# Recognition of a RelE/StbE Family Toxin by an Antibody Fv

The target was a RelE/StbE family addiction module toxin from Bacillota.

Target sequence (residues cited without a prefix): MAKYQVVFASSFEKEFSRLDNGVQKQILKWIGKHLVNVDFPTAPGKTLKGDLRDYVRFRVGDYRIISLVDENLFVITNIHVGHQRDSYK

Starting Fv (heavy chain H: and light chain L:, each numbered sequentially): VH: QVQLVQSGAEVKKPGASVKVSCKASGYTFTLELLHWVRQAPGQGLEWMGYIFLRSGVTKYNEKFKGKATMTSDTSASTAYMELSSLRSDDTAVYYCARTGLFELAIEYWGQGTTVTVSS VL: DIVMTQSPSTLSASVGDRVTITCKASQSISDDLAWYQQKPGKAPKLLISDADSLESGVPSRFSGSGSGTEFTLTISSLQPDDFATYFCQQDYSLPFTFGQGTKLEIK

A model of the two together, with the target as the first chain:
Amino acid sequence: MAKYQVVFASSFEKEFSRLDNGVQKQILKWIGKHLVNVDFPTAPGKTLKGDLRDYVRFRVGDYRIISLVDENLFVITNIHVGHQRDSYK
Amino acid sequence: QVQLVQSGAEVKKPGASVKVSCKASGYTFTLELLHWVRQAPGQGLEWMGYIFLRSGVTKYNEKFKGKATMTSDTSASTAYMELSSLRSDDTAVYYCARTGLFELAIEYWGQGTTVTVSS
Amino acid sequence: DIVMTQSPSTLSASVGDRVTITCKASQSISDDLAWYQQKPGKAPKLLISDADSLESGVPSRFSGSGSGTEFTLTISSLQPDDFATYFCQQDYSLPFTFGQGTKLEIK
């Protein structure tokens, strides 16, 4: 079992920067706990379909994190809101 | 280990500008949320803003919009902060600082760059 | 902006004393509070994150508590190395804000 290096794409950084700090903290804590230094970082996720089948989606509260495994890299590519709760922050 | 090394002290006249650099080393190719924090002589700490080193995306404390401009050079692993139209009350130590790999808490601090503005 | 207010501003104490520093937020910040130690001419050092999470390498005599609007930093048995200025900081919302600092001096 190889450990992956977690990296963040520029698309993630742009999307992440628009989130409230509380949401940012929640997401980073979740990533650090569930995706870093684990044998199977894709295990808690759901593989996407069709042309996106190399991508794995994770649910973190009201948000979804999109990722891609590329050799020894676990690339976090996007984050999407599931609904509008973050508008009150 | 992660290290942040800042450019040296600067003495400037009012109206000038200054560009402080902050070079990150030690590793990594992960999310880096690099903050700028200032401390006027004998004063507390004041958050100026942050920048994502890789993408250059920024957030500013509204107080420093128009005064500070943060940029990055990913190929050099270096962040920059330019202060424009300097006044004497811009005299401070300016720190760059970074969170740990996956946390918001600011764990790694540069040594600080003293900027002195006097006539 | 969230105002962080520390008390006391200055605290005189002796080696071996139990010391408590308080930080109040102008609104609820959940547990999104950090504590820093700063010595003269040095950058701040992170001691505690998330109100009560001790950072790696920080002596266990340091502890944090609180949530919402009121937080404390406690040093259970003061050592010579602990004489410094302490800052709290909220990371609940932008702009991040720091308390004005508490200077801990030798008595």

All structures and binding outcomes here were predicted by computation, and none was measured in an assay.

## The light chain at N21

The first mutant carried L:F96Y, in CDR-L3, where the phenylalanine had rested against N21 on a target helix. Predicted binding moved upward relative to the starting design, and this mutant became the baseline. The tyrosine kept the packing and added a hydrogen bond to N21, probably because its hydroxyl offered the amide a polar partner. Elsewhere, H:F29 gained contact with Q5, and H:L104 with F16.

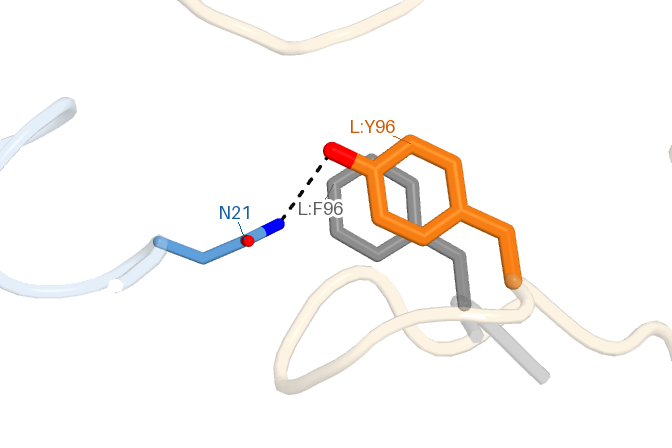
L:F96Y is shown beside N21, with the old side chain gray, the new one orange and the target blue. Each close-up shows one of several predicted models, with close polar atoms joined by dashes; the description keeps to bonds found in a majority of the models.

## The helical face around F16

H:L31T/H:F52L altered a CDR-H1 leucine that touched F8, F16 and L28, and a CDR-H2 phenylalanine that lay against E13, F16 and S17. This mutant was predicted to bind far more weakly than the baseline and was dropped. It could not be placed reliably on the target. Shrinking both side chains may have uncovered the nonpolar surface around F16, but their effects could not be separated.

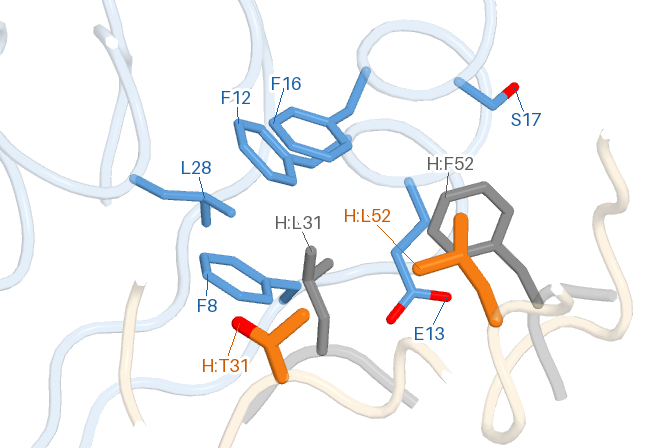
H:L31T/H:F52L is shown with target residues F8, F12, E13, F16, S17 and L28.

H:F52L/L:L94F paired the same CDR-H2 replacement with one at a CDR-L3 leucine that had no persistent target contact in the baseline. The pair sharply decreased predicted affinity and was discarded. Again no dependable binding geometry emerged. Suspicion fell on the shared H:F52L, although it was never tested alone.

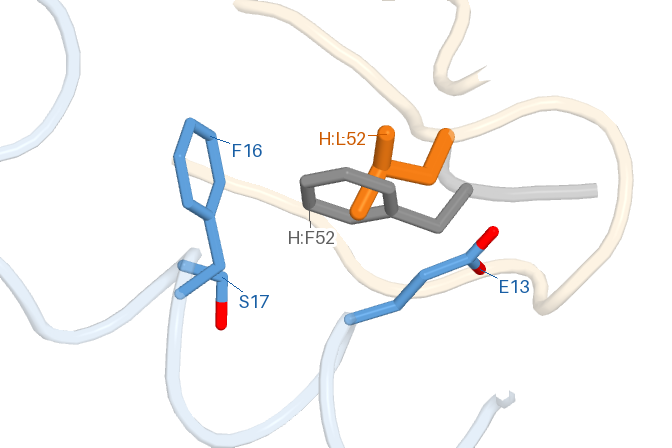
H:F52L is shown with target residues E13, F16 and S17.

## The strand from Q5 to F8 and its neighboring helix

In H:F29Q/H:R54N, the outgoing CDR-H1 phenylalanine had packed against Q5 and V7, and the CDR-H2 arginine had hydrogen-bonded to the F8 backbone. The mutant behaved as an improved binder in the model and became the baseline. H:Q29 stayed against Q5 and bonded to the V6 backbone, while H:N54 packed against E13 and bonded to it. Amides can both donate and accept hydrogen bonds, which plausibly suited these sites, though neither replacement could be credited alone.

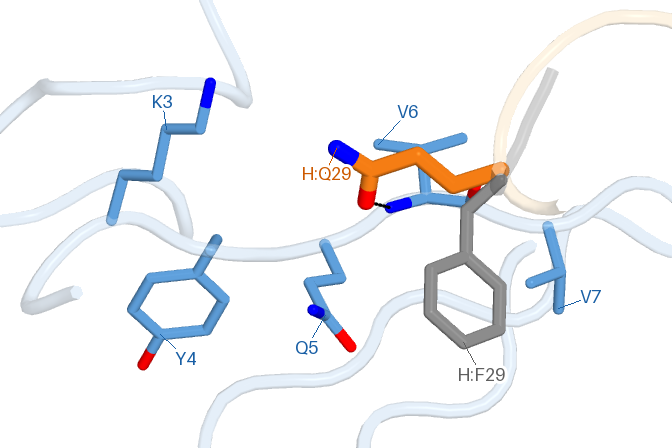
H:F29Q is shown along target residues K3 to V7.

H:T30G removed a CDR-H1 side chain that only grazed F8. The result was a large gain in predicted affinity, and the replacement joined the baseline. The glycine formed a main-chain hydrogen bond with the V6 backbone, and H:T28 gained a bond to Q5, although H:F102 lost contact with L28. Glycine's small size and conformational freedom probably let the loop settle alongside the strand.

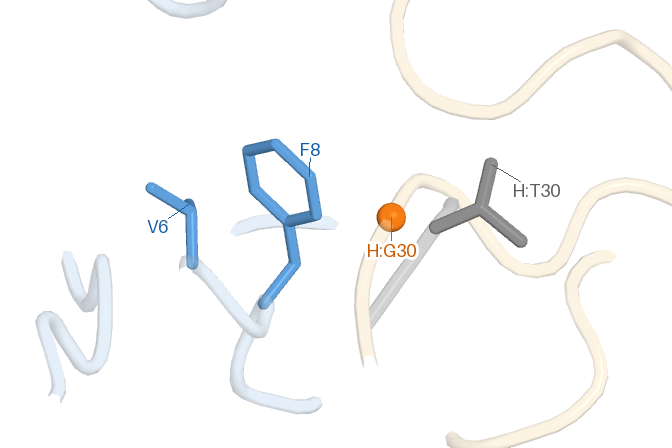
H:T30G is shown with target residues V6 and F8.

H:L31I moved the branch point of the side chain lying on F8, F16 and L28. It was essentially neutral for predicted binding, and leucine was retained. Isoleucine kept F8 and L28 and exchanged F16 for F12, suggesting that this hydrophobic patch could accept either shape.

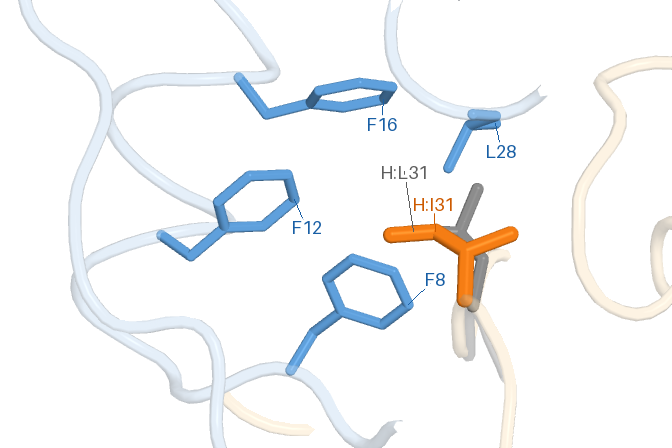
H:L31I is shown among target residues F8, F12, F16 and L28.

H:F52I put a branched aliphatic group in place of the ring covering E13, F16 and S17. Modelled binding moved downward, so the baseline stood. Isoleucine reached only E13. Among other shifts, H:L31 lost L28 and H:N54 lost its backbone bond to E13. The shorter side chain apparently could not span the helical face, in keeping with the results for both mutants containing H:F52L.

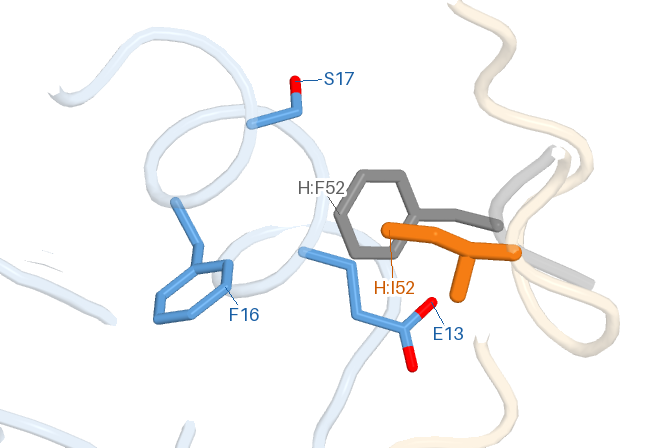
H:F52I is shown with target residues E13, F16 and S17.

H:Q29I replaced the glutamine that packed against Q5 and V6 and bonded to the V6 backbone. This mutant was predicted to bind more weakly than the baseline and was set aside. Isoleucine touched only Q5, and the bond from H:T28 to Q5 also disappeared. A hydrocarbon side chain cannot hydrogen-bond to a strand's backbone, which likely accounted for the loss.

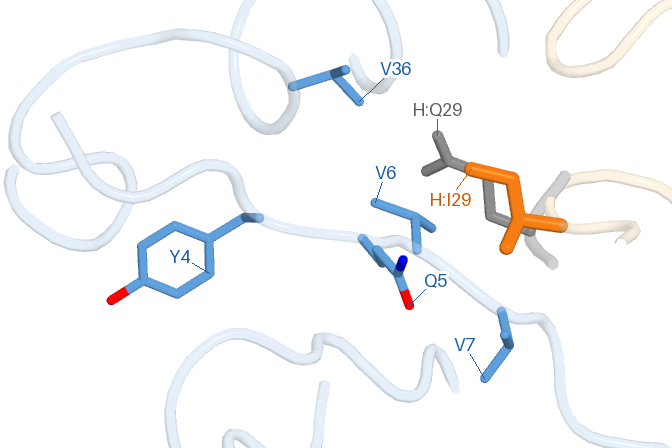
H:Q29I is shown with target residues Y4 to V7 and V36.

## CDR-H2 around E13

H:N54Q lengthened a residue that packed against E13 and made both side-chain and backbone hydrogen bonds there. The change left predicted affinity about the same and was not adopted. Glutamine lost the side-chain bond but kept the other E13 contacts and reached S10, while H:K59 gained a bond to the S17 backbone. These changes may have offset one another.

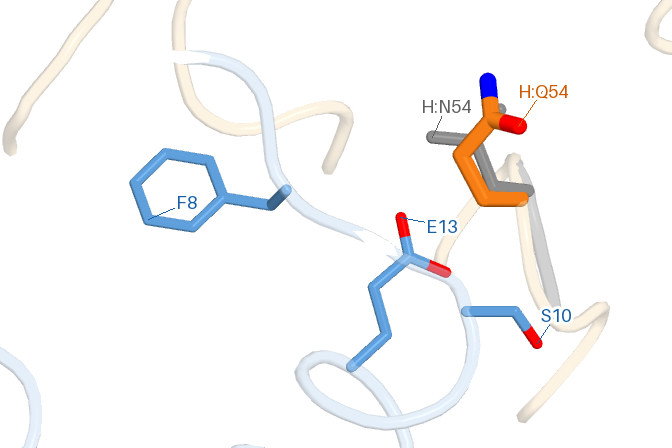
H:N54Q is shown with target residues F8, S10 and E13.

H:L53I reshaped the adjacent leucine, which merely brushed E13. In the model this mutant behaved much like the baseline, which was kept. Isoleucine was equally peripheral, so its branching presumably mattered little.

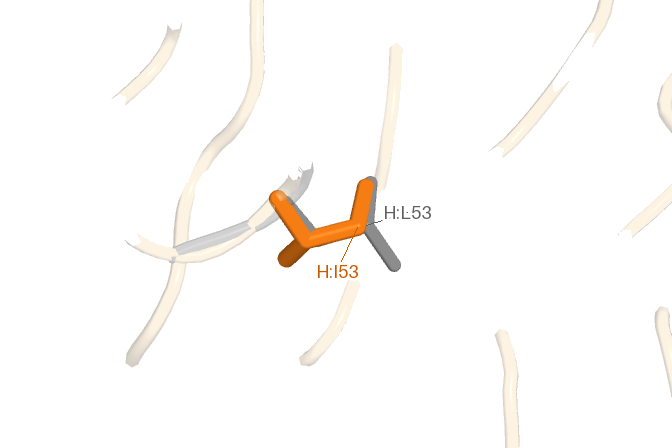
H:L53I is shown with no target residue near enough to draw.

## The lysines K25 and K29

L:D50E extended a CDR-L2 aspartate that formed a salt bridge with K25. Predicted affinity was roughly at parity with the baseline, and aspartate stayed. Glutamate paired with K29 instead, apparently trading one salt bridge for another of similar value.

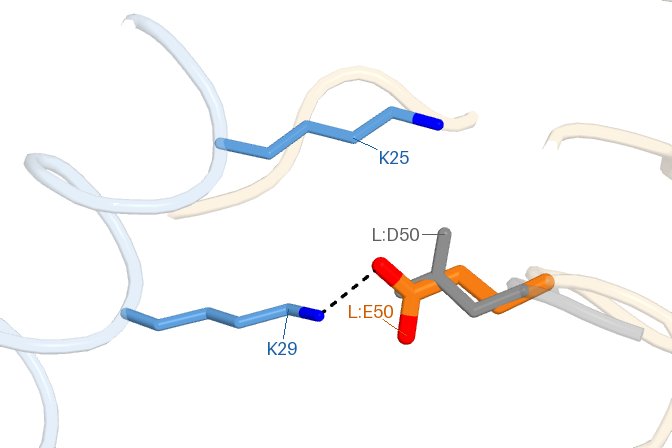
L:D50E is shown with target residues K25 and K29.

## The heavy-chain loops across strand and helices

H:Q29F/H:F52M restored phenylalanine in place of the glutamine on Q5 and V6, and put methionine in place of the ring on E13, F16 and S17. The combination hindered predicted binding and was rejected. H:F29 packed against Q5, V7 and L73 but lacked the V6 backbone bond, while methionine kept the ring's partners. Also lost were the H:T28 bond to Q5, the H:N54 backbone bond to E13 and the H:L104 contact with F16. Poorer hydrogen bonding to the strand, as with H:Q29I, was a plausible cause, though methionine may have contributed.

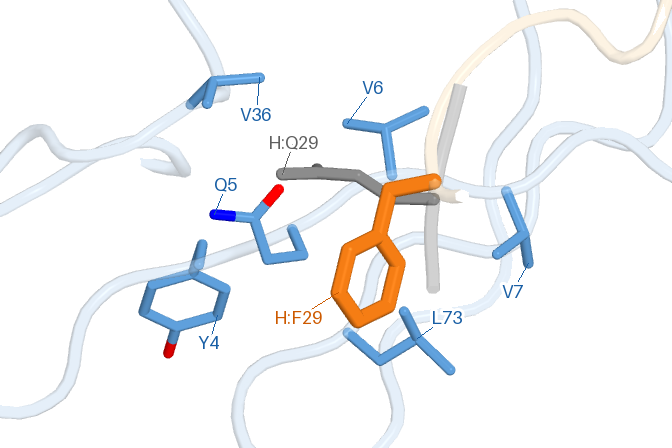
H:Q29F is shown with target residues Y4 to V7, V36 and L73.

H:L53W placed a bulky ring where leucine had only skimmed E13. Computed binding moved neither clearly up nor down, and leucine remained. Tryptophan scarcely met E13 either, although H:K59 gained a bond to the S17 backbone. The position probably lay too far from the target for added bulk to count.

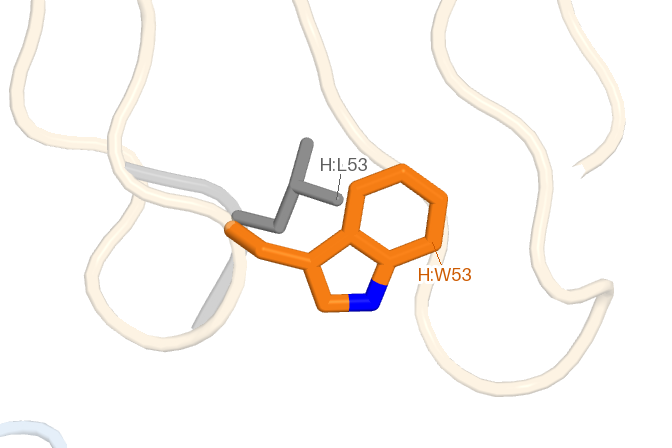
H:L53W is shown without target residues, none being close enough.

H:F52M/H:F102Y again replaced the ring on E13, F16 and S17, and added a hydroxyl to the CDR-H3 phenylalanine seated among V6, F8, I31, G32 and V36. The mutant was predicted to bind more weakly than the baseline and was not kept. Both new side chains retained their predecessors' partners, so their own contacts did not explain the decline. Elsewhere, H:T28 lost its bond to Q5 and H:Q29 its packing on V6. Methionine's flexibility or a hydroxyl in nonpolar surroundings could have been responsible.

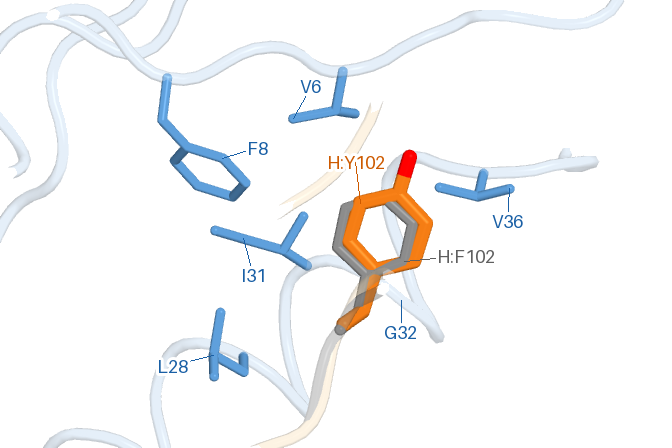
H:F102Y is shown among target residues V6, F8, L28, I31, G32 and V36.

## CDR-L3 beside N21

L:Y92S removed a CDR-L3 ring that made only glancing contact with N21. The change did not appreciably alter predicted affinity, and tyrosine was retained. Serine was just as marginal at N21, while H:K59 again gained a bond to the S17 backbone. The ring seemed to contribute little.

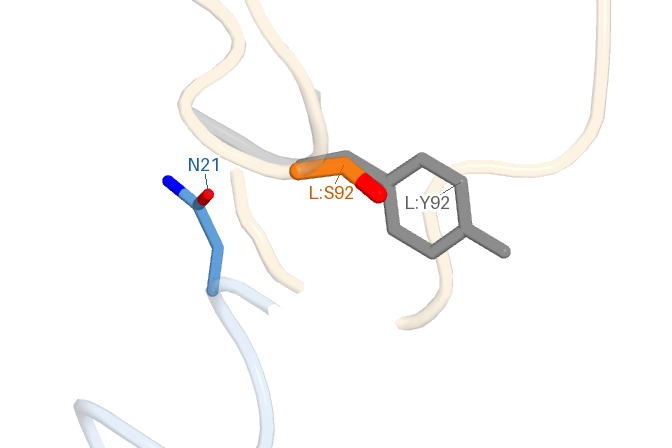
L:Y92S is shown beside target residue N21.

## The interface as a whole

The best design combined H:F29Q/H:T30G/H:R54N/L:F96Y. It was predicted to bind far better than the starting Fv, with a confidently modelled interface.

Final sequence: VH: QVQLVQSGAEVKKPGASVKVSCKASGYTQGLELLHWVRQAPGQGLEWMGYIFLNSGVTKYNEKFKGKATMTSDTSASTAYMELSSLRSDDTAVYYCARTGLFELAIEYWGQGTTVTVSS VL: DIVMTQSPSTLSASVGDRVTITCKASQSISDDLAWYQQKPGKAPKLLISDADSLESGVPSRFSGSGSGTEFTLTISSLQPDDFATYFCQQDYSLPYTFGQGTKLEIK

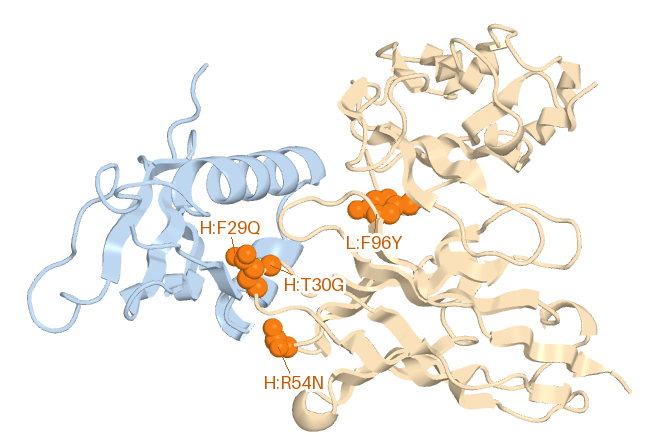
The final complex is shown with the target pale blue, the binder pale orange and the side chains that differ from the start as orange spheres.

Along the target's strand, the predictions favored hydrogen bonding to the V6 backbone, through glutamine at H:29 and glycine at H:30, with H:T28 bonded to Q5. Nonpolar packing came from leucine or isoleucine at H:31, phenylalanine at H:52 and H:102, and H:L104. On the helices, the favored arrangement set an amide at H:54 and the hydroxyl of H:S55 against E13, tyrosine at L:96 against N21, and the acidic L:D32, L:D50 and L:D91 around K25. Of these positions, H:28, H:55, H:104, L:32 and L:91 were never varied, so their roles rested on modelled contacts alone.

The peripheral positions H:53 and L:92 tolerated the replacements tried. The predictions argued against hydrophobic residues at H:29 and against giving up the ring at H:52. They also cast doubt on polar groups at H:31 and H:102, although those were tested only alongside a replacement of H:F52.